# Minibinder design against a YdhG-like domain-containing protein

The target is a YdhG-like domain-containing protein from Alcaligenaceae.

Target sequence: MNQQDYQAALRRVLDAHTADALLTLQGLFPRLPEKAREIQFGIFPDQDGEGTFSIVIGLDGPDLYVLNKAIDGYRHLFDVVHGEEGVSPKVPLFGREPGFCVQDVIADTAADWLEALWEQGGRAVSPLPACIYADEEYGTTTPRSLAADAAR

Starting minibinder: SFAREFIRRLRNIVERILRYIAREKINNEIAKRRARRLEFLLEKIIENGERGGDKIARILYRKYLRQFFELLQKIIRLLRRVRRERRRR

A model of the two together, with the target as the first chain:
Amino acid sequence: MNQQDYQAALRRVLDAHTADALLTLQGLFPRLPEKAREIQFGIFPDQDGEGTFSIVIGLDGPDLYVLNKAIDGYRHLFDVVHGEEGVSPKVPLFGREPGFCVQDVIADTAADWLEALWEQGGRAVSPLPACIYADEEYGTTTPRSLAADAAR
Amino acid sequence: SFAREFIRRLRNIVERILRYIAREKINNEIAKRRARRLEFLLEKIIENGERGGDKIARILYRKYLRQFFELLQKIIRLLRRVRRERRRR
């Protein structure tokens, strides 16, 4: 599988999750504490490059523990989970390095999807700006800033 | 149980780090991102620990636990360095 085919397959899996992710965002916005300053979309690729990853929402501001606790239940935007029948959702997996950095492709593809998600359900209604970042500085196009038209 | 108590101790470690960053008003982005990763690793440890008996879960549990403690050492060293720099100022 080449990088272009991998990116397309991965984006298709993320796109299929868009409706659920929008529901998570809709539930998130009314729970944002007054002291929160920024929504942070964290992309966490598996560090061994196997192809699994998570997208986890955090809040920046004066007390990260308290801020993140306020949004319990709305933090996991996307999560590839190992089960008895393999991974779910089914993303491509790698046992050996495929000739490209798997984690970079995950980060850049997820960031593209998150920008689209934000344009669809975040930009017009969010009381806070957001950013997209990837763990361990993975990605060639991250971090990214996401403006909010209604920012308080 | 020993497993539940061990997990509780890991939760306390993550909480102390996050609260320390807040209390000391640390704005170092690397420290904050590593603390979030530590939080993430804890969730993966719990998820795979609850699936005891499953061979894949045991492998993932051990992998995430190793990564957790490796990251914890990096976080502690970084926070000590940040503290030293602030004292010199």

All structures and binding outcomes here are computed predictions, with no experiments behind them.

## Round 1: R33Y, K44L, R51P

Versus the starting design, the R33Y, K44L and R51P variant was predicted to be a far weaker binder. In the binder's second helix, Arg33 had rested against target Tyr133, Lys44 had formed a salt bridge with target Asp79, and Arg51 had hydrogen-bonded to the backbone of target His82. The variant could not be placed reliably on the target, so the cause was unclear, though removing two polar links and putting proline in a helix were plausible contributors.

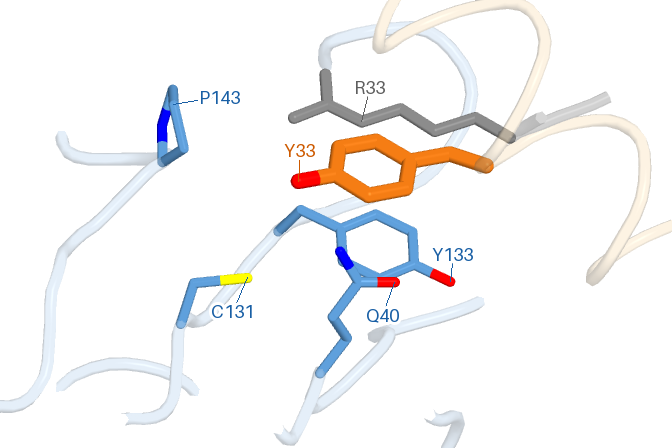
R33Y near target Gln40, Tyr133 and Pro143, with the old side chain gray, the new one orange and target residues blue. In every panel, a dashed line is a polar contact in that particular model; the text counts only contacts that most of the models share.

## Round 2: L18F

Introducing L18F into the binder increased its predicted affinity. Like the leucine before it, Phe18 in the first helix lay against target Leu64 and Tyr65, and its larger ring probably covered this hydrophobic patch more fully. Elsewhere, binder Lys63 gained a salt bridge to target Glu50, while binder Arg19 lost its hold on target Asp63 and Tyr65. L18F was carried forward.

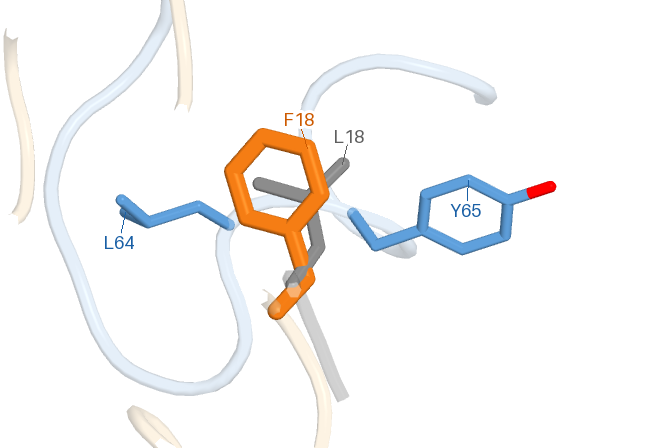
L18F beside target Leu64 and Tyr65.

## Round 3: E15L

Modeled next was E15L, which appeared to enhance binding. Binder position 15, one helical turn from Phe18, touched target Tyr65 both before and after. Leucine likely suited that aromatic ring better than a charged carboxylate did. Binder Lys44 also regained its salt bridge with target Asp79. E15L joined the running best.

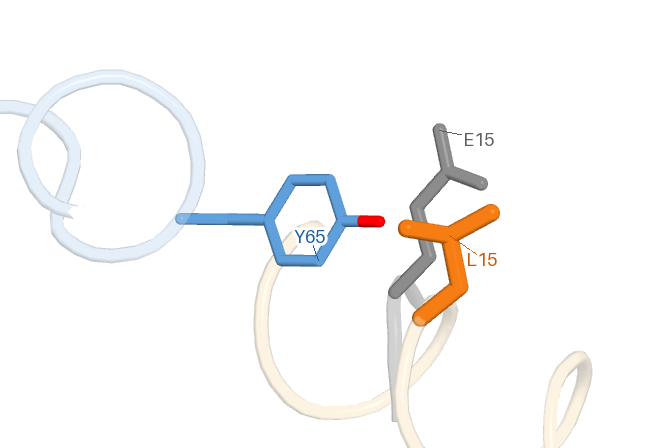
E15L beside target Tyr65.

## Round 4: I21M, F40H, E43N

With the running best as the baseline, I21M, F40H and E43N kept predicted affinity about level. Binder position 21 stayed out of the interface. In the second helix, Phe40 had contacted target Phe44, Ser54, Val56 and His76, whereas His40 kept only Phe44. Asn43 gave up the glutamate's salt bridge to target Arg75 and hydrogen bond to His76. The contacts did not explain why these losses cost so little, and the set was not kept.

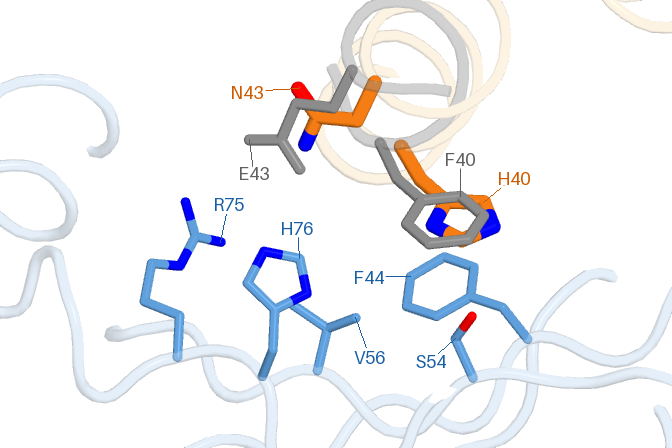
F40H and E43N with target Phe44, Ser54, Val56, Arg75 and His76.

## Round 5: R36D, E70P, L71W

Versus the running best, the R36D, E70P and L71W variant was probably a much weaker binder. Binder Arg36 had leaned on target Leu64 and hydrogen-bonded to the Leu59 backbone, but the short Asp36 only grazed its neighbors. In the third helix, Trp71 made closer contact with target Asp135 and Glu136, while Pro70 lost a faint contact with target Gln47. Either the lost reach at 36 or a proline-distorted helix could have accounted for the result.

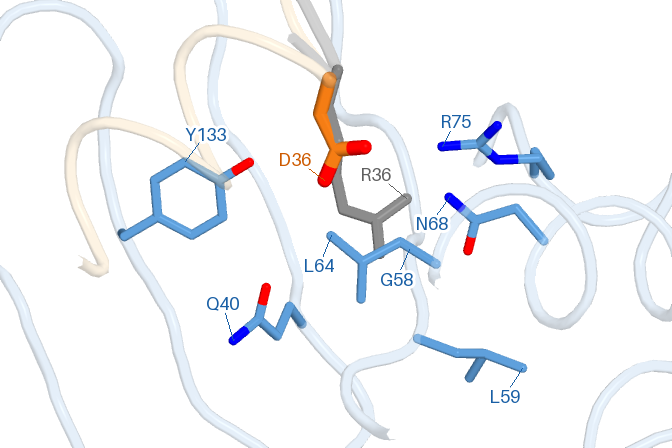
R36D among target Gln40, Leu59, Leu64, Asn68 and Arg75.

## Round 6: Y64I, Q67F, K74R

Introducing Y64I, Q67F and K74R into the third helix left predicted affinity essentially unchanged. Binder Ile64 lost the tyrosine's marginal contacts with target Asp46 and His82. Phe67 traded a hydrogen bond to target Asp46 for contact with Asp48, still touching Gln47, and Arg74 preserved the salt bridge to target Glu136. This polar loop region seemed to tolerate some exchange, but nothing was carried forward.

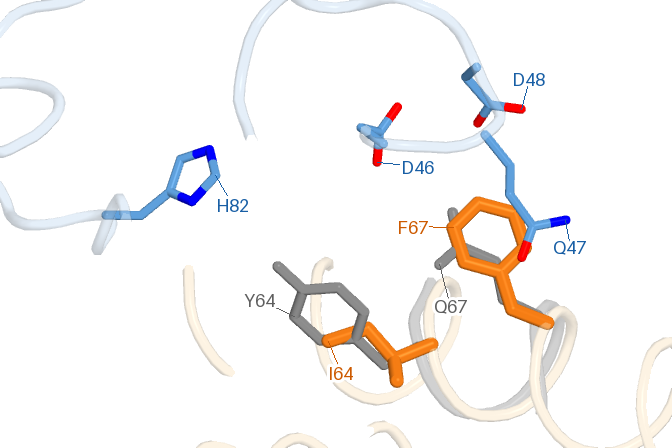
Q67F and Y64I near target Asp46, Gln47, Asp48 and His82.

## Round 7: F18W, R34L, E43Y

The combination of F18W, R34L and E43Y appeared to impair modeled binding severely. Binder Trp18 still met target Leu64 and Tyr65. Leu34 lost the salt bridge to target Glu136, and Tyr43 lay against target His76 without the glutamate's hydrogen bond to it or salt bridge to Arg75. Tryptophan may have been too bulky, but its effect could not be separated from the polar losses.

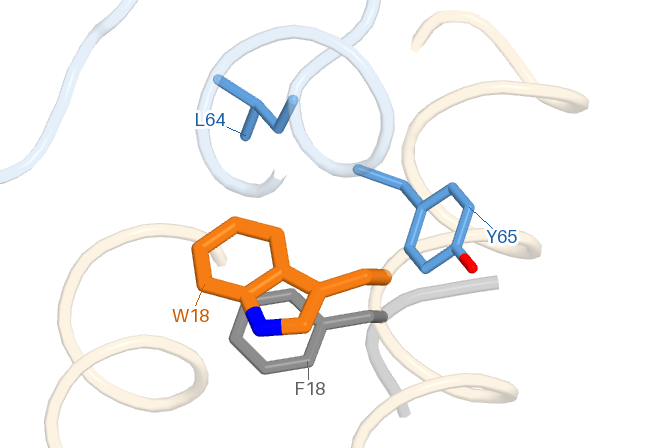
F18W beside target Leu64 and Tyr65.

## Round 8: F40H

Against the running best, F40H alone held predicted affinity near baseline. Binder His40 kept the contacts with target Phe44, Ser54 and Val56, lost the one with His76, and added a hydrogen bond to Ser54. That bond may have offset the smaller hydrophobic surface. The running best retained Phe40.

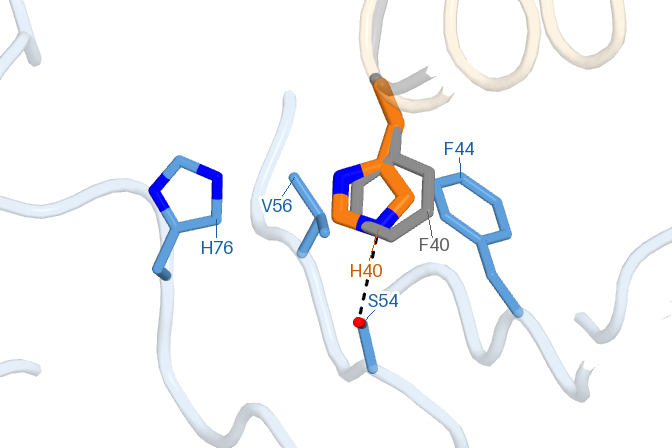
F40H with target Phe44, Ser54, Val56 and His76.

## Round 9: R36F, F40H, I56E

Versus the running best, the R36F, F40H and I56E variant was probably the stronger binder. Binder Phe36 gave up the arginine's hydrogen bond to the target Leu59 backbone and settled against Leu64 and Asn68. His40 again bonded to target Ser54, and position 56 in the third helix still only brushed target His82 and Gly83.

F40H had been neutral alone, so a ring at 36 extending the hydrophobic cover of Leu64 was the likeliest explanation, although R36F was not isolated. All three substitutions were carried forward.

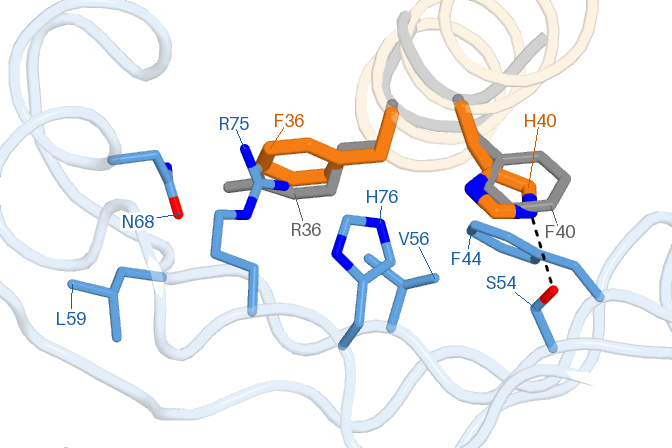
R36F and F40H with target Phe44, Ser54, Val56, Leu59 and Asn68.

## Round 10: F18I, H40K, R51W

Introducing F18I, H40K and R51W sharply decreased predicted affinity. Binder Ile18 touched target Tyr65 but no longer Leu64, which also lost contact with binder Phe36. Lys40 exchanged the bond to target Ser54 for a hydrogen bond to His76 and a salt bridge to Asp79, while Trp51 lost the link to the target His82 backbone. The new polar contacts apparently could not offset these combined losses.

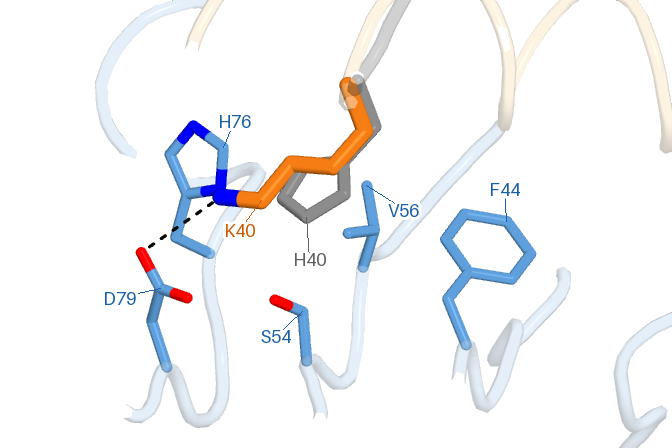
H40K with target Phe44, Ser54, Val56, His76 and Asp79.

## Round 11: D54N

D54N appeared to leave modeled binding unaffected. Neither side chain at this binder loop position engaged the target consistently, which probably explained why removing the charge mattered little. It was not kept.

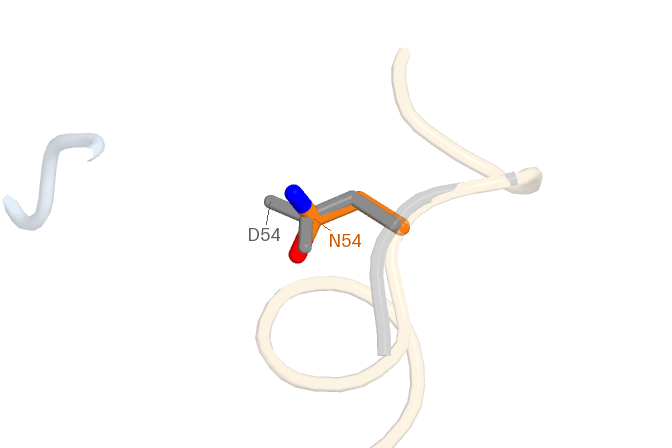
D54N, with no target residue close enough to be drawn.

## Round 12: R34K, F36L, K74R

With the running best as the baseline, R34K, F36L and K74R lowered predicted affinity. Binder Lys34 and Arg74 both maintained salt bridges to target Glu136. Leu36, however, lost the ring's contact with target Leu64 and only skimmed Gln40, Gly58, Asn68 and Arg75. This suggested that position 36 needed reach as well as hydrophobicity, though the accompanying swaps may have contributed.

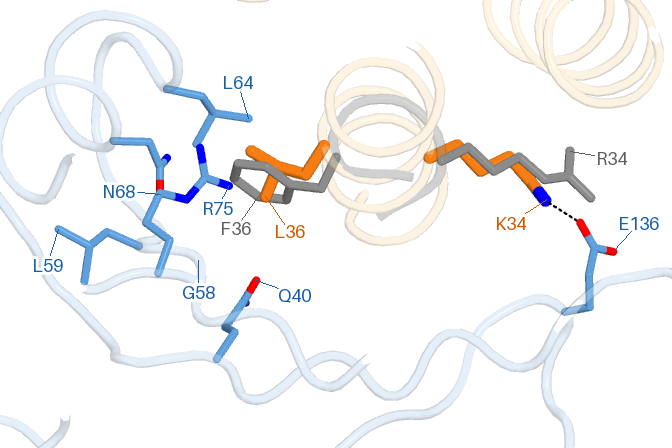
F36L and R34K with target Gln40, Gly58, Leu64, Asn68, Arg75 and Glu136.

## Round 13: F69L

The F69L variant was probably about as good a binder as the running best. Position 69 in the binder's third helix made no lasting target contact with either residue, so the interface had little to gain or lose. Phe69 stayed.

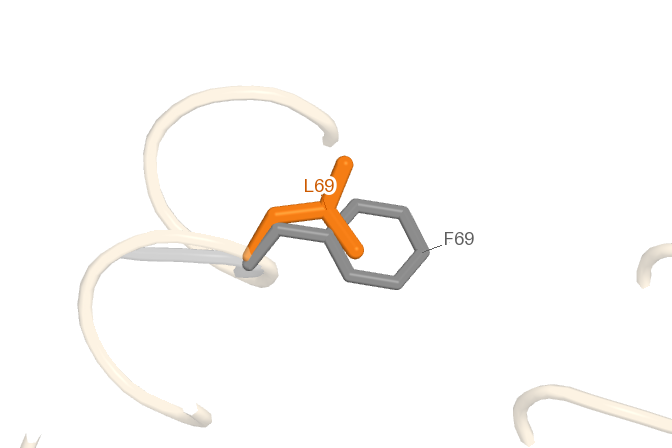
F69L, with no target residue near enough to be shown.

## Round 14: A22K, R33Q, L71F

Introducing A22K, R33Q and L71F left predicted affinity about the same. Binder Lys22 added a salt bridge to target Asp63, which the alanine had simply touched. Gln33 kept the contact with target Tyr133, and Phe71 drew closer to target Asp135 and Glu136. Exposed charge pairs often add little because water competes for them, and acidic residues make poor partners for a phenyl ring, which may explain the flat result. The set was not adopted.

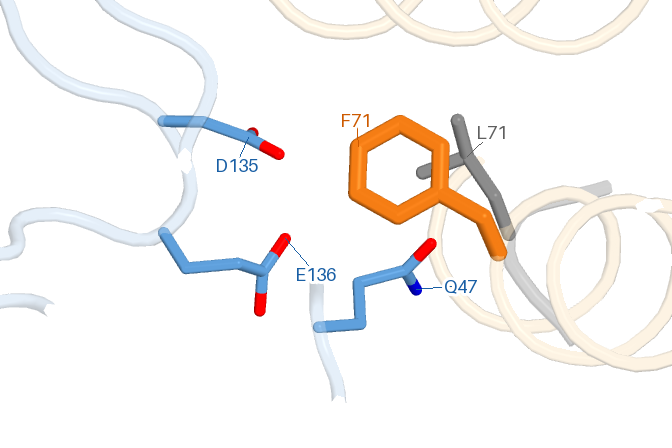
L71F near target Gln47, Asp135 and Glu136.

## Round 15: A57F

Modeling A57F suggested no real effect on binding. Ala57 in the binder's third helix had not engaged the target, whereas Phe57 reached target His82 and Gly83. This loop perhaps offered too little hydrophobic surface to reward the ring, and Ala57 stayed.

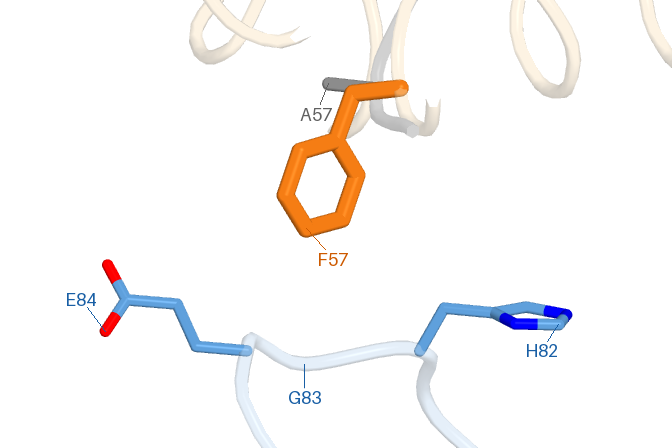
A57F near target His82, Gly83 and Glu84.

## Round 16: F18A

Relative to the running best, F18A greatly lowered predicted affinity. Binder Ala18 still touched target Tyr65 but could not reach Leu64. As a lone substitution, it gave the clearest evidence that filling this patch mattered, consistent with the earlier predicted gain from leucine to phenylalanine.

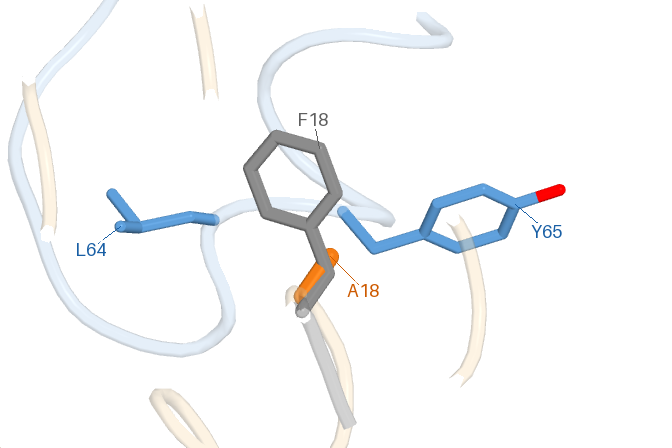
F18A beside target Leu64 and Tyr65.

## Round 17: R34Q, R37E, K74A

Versus the running best, the R34Q, R37E and K74A variant was probably the weaker binder. Binder Gln34 and Ala74 lost their salt bridges to target Glu136. Glu37 still contacted target Phe44 and Gln47, but put a negative charge beside Asp135 and Glu136, where the arginine had paired with both. Binder His40 also lost target Ser54 and Val56. The acidic loop seemed to favor positive partners, though no single residue could be blamed.

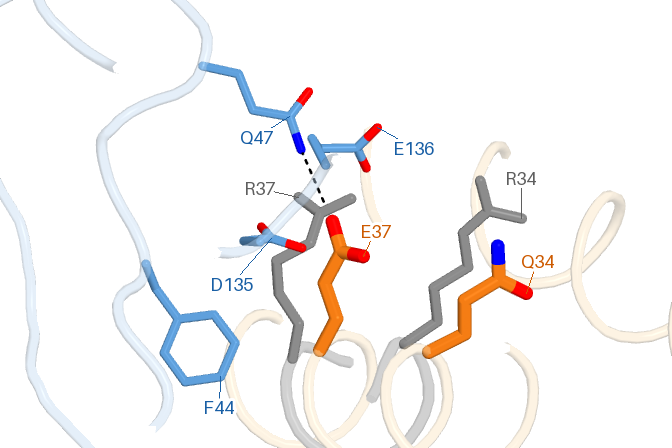
R37E and R34Q with target Phe44, Gln47, Asp135 and Glu136.

## Round 18: I30G, H40V, E56S

Introducing I30G, H40V and E56S decreased predicted affinity. Binder Val40 kept target Phe44 and Val56 but lost Ser54. Gly30 and Ser56 shed only faint contacts, with target Glu137 and with His82 and Gly83 respectively, although glycine may also have loosened the second helix. The binder's Lys44 and Arg51 lost their links to target Asp79 and His82 too, so the cost was probably shared.

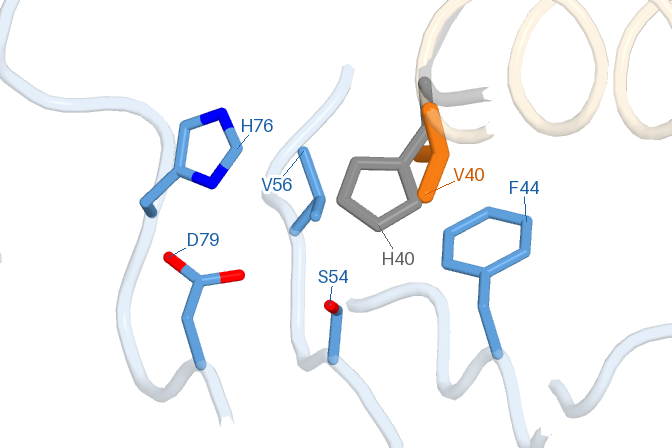
H40V with target Phe44, Ser54, Val56, His76 and Asp79.

## The final design

The best design overall came from round 9 and carried E15L, L18F, R36F, F40H and I56E. Its interface was modeled with confidence, and it was predicted to bind far better than the starting design.

Final sequence: SFAREFIRRLRNIVLRIFRYIAREKINNEIAKRRAFRLEHLLEKIIENGERGGDKEARILYRKYLRQFFELLQKIIRLLRRVRRERRRR

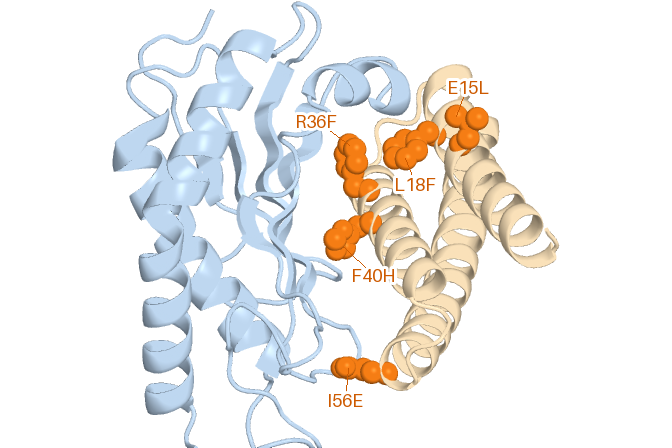
The final complex, with the target pale blue, the binder pale orange and side chains that differ from the start as orange spheres.

## What the predictions favor

Above all, the predictions favored hydrophobic cover of target Leu64 and Tyr65. Phenylalanine at binder position 18 and leucine at 15 had direct support, while phenylalanine at 36 was supported only in combinations. At binder position 40, facing target Phe44, Ser54 and Val56, phenylalanine and histidine served about equally.

Around this center, the favored design met the target's acidic residues with positive charge. Binder Arg34, Arg37 and Lys74 faced the Asp135–Glu136 loop, and Lys63 and Arg66 faced Asp46, Asp48 and Glu50. Binder Lys32 paired with target Asp60, and Lys44 with Asp79. Binder Arg51 bonded to the target His82 backbone, and every variant that replaced it fared far worse, though always alongside other substitutions.

The predictions argued most clearly against a small side chain at binder position 18. With less certainty, they disfavored isoleucine or tryptophan there, aspartate or leucine at 36, lysine or valine at 40, an acid at 37, and proline or glycine within the helices. Added bulk at 57 and conservative changes at the noncontacting positions 54 and 69 brought no predicted benefit.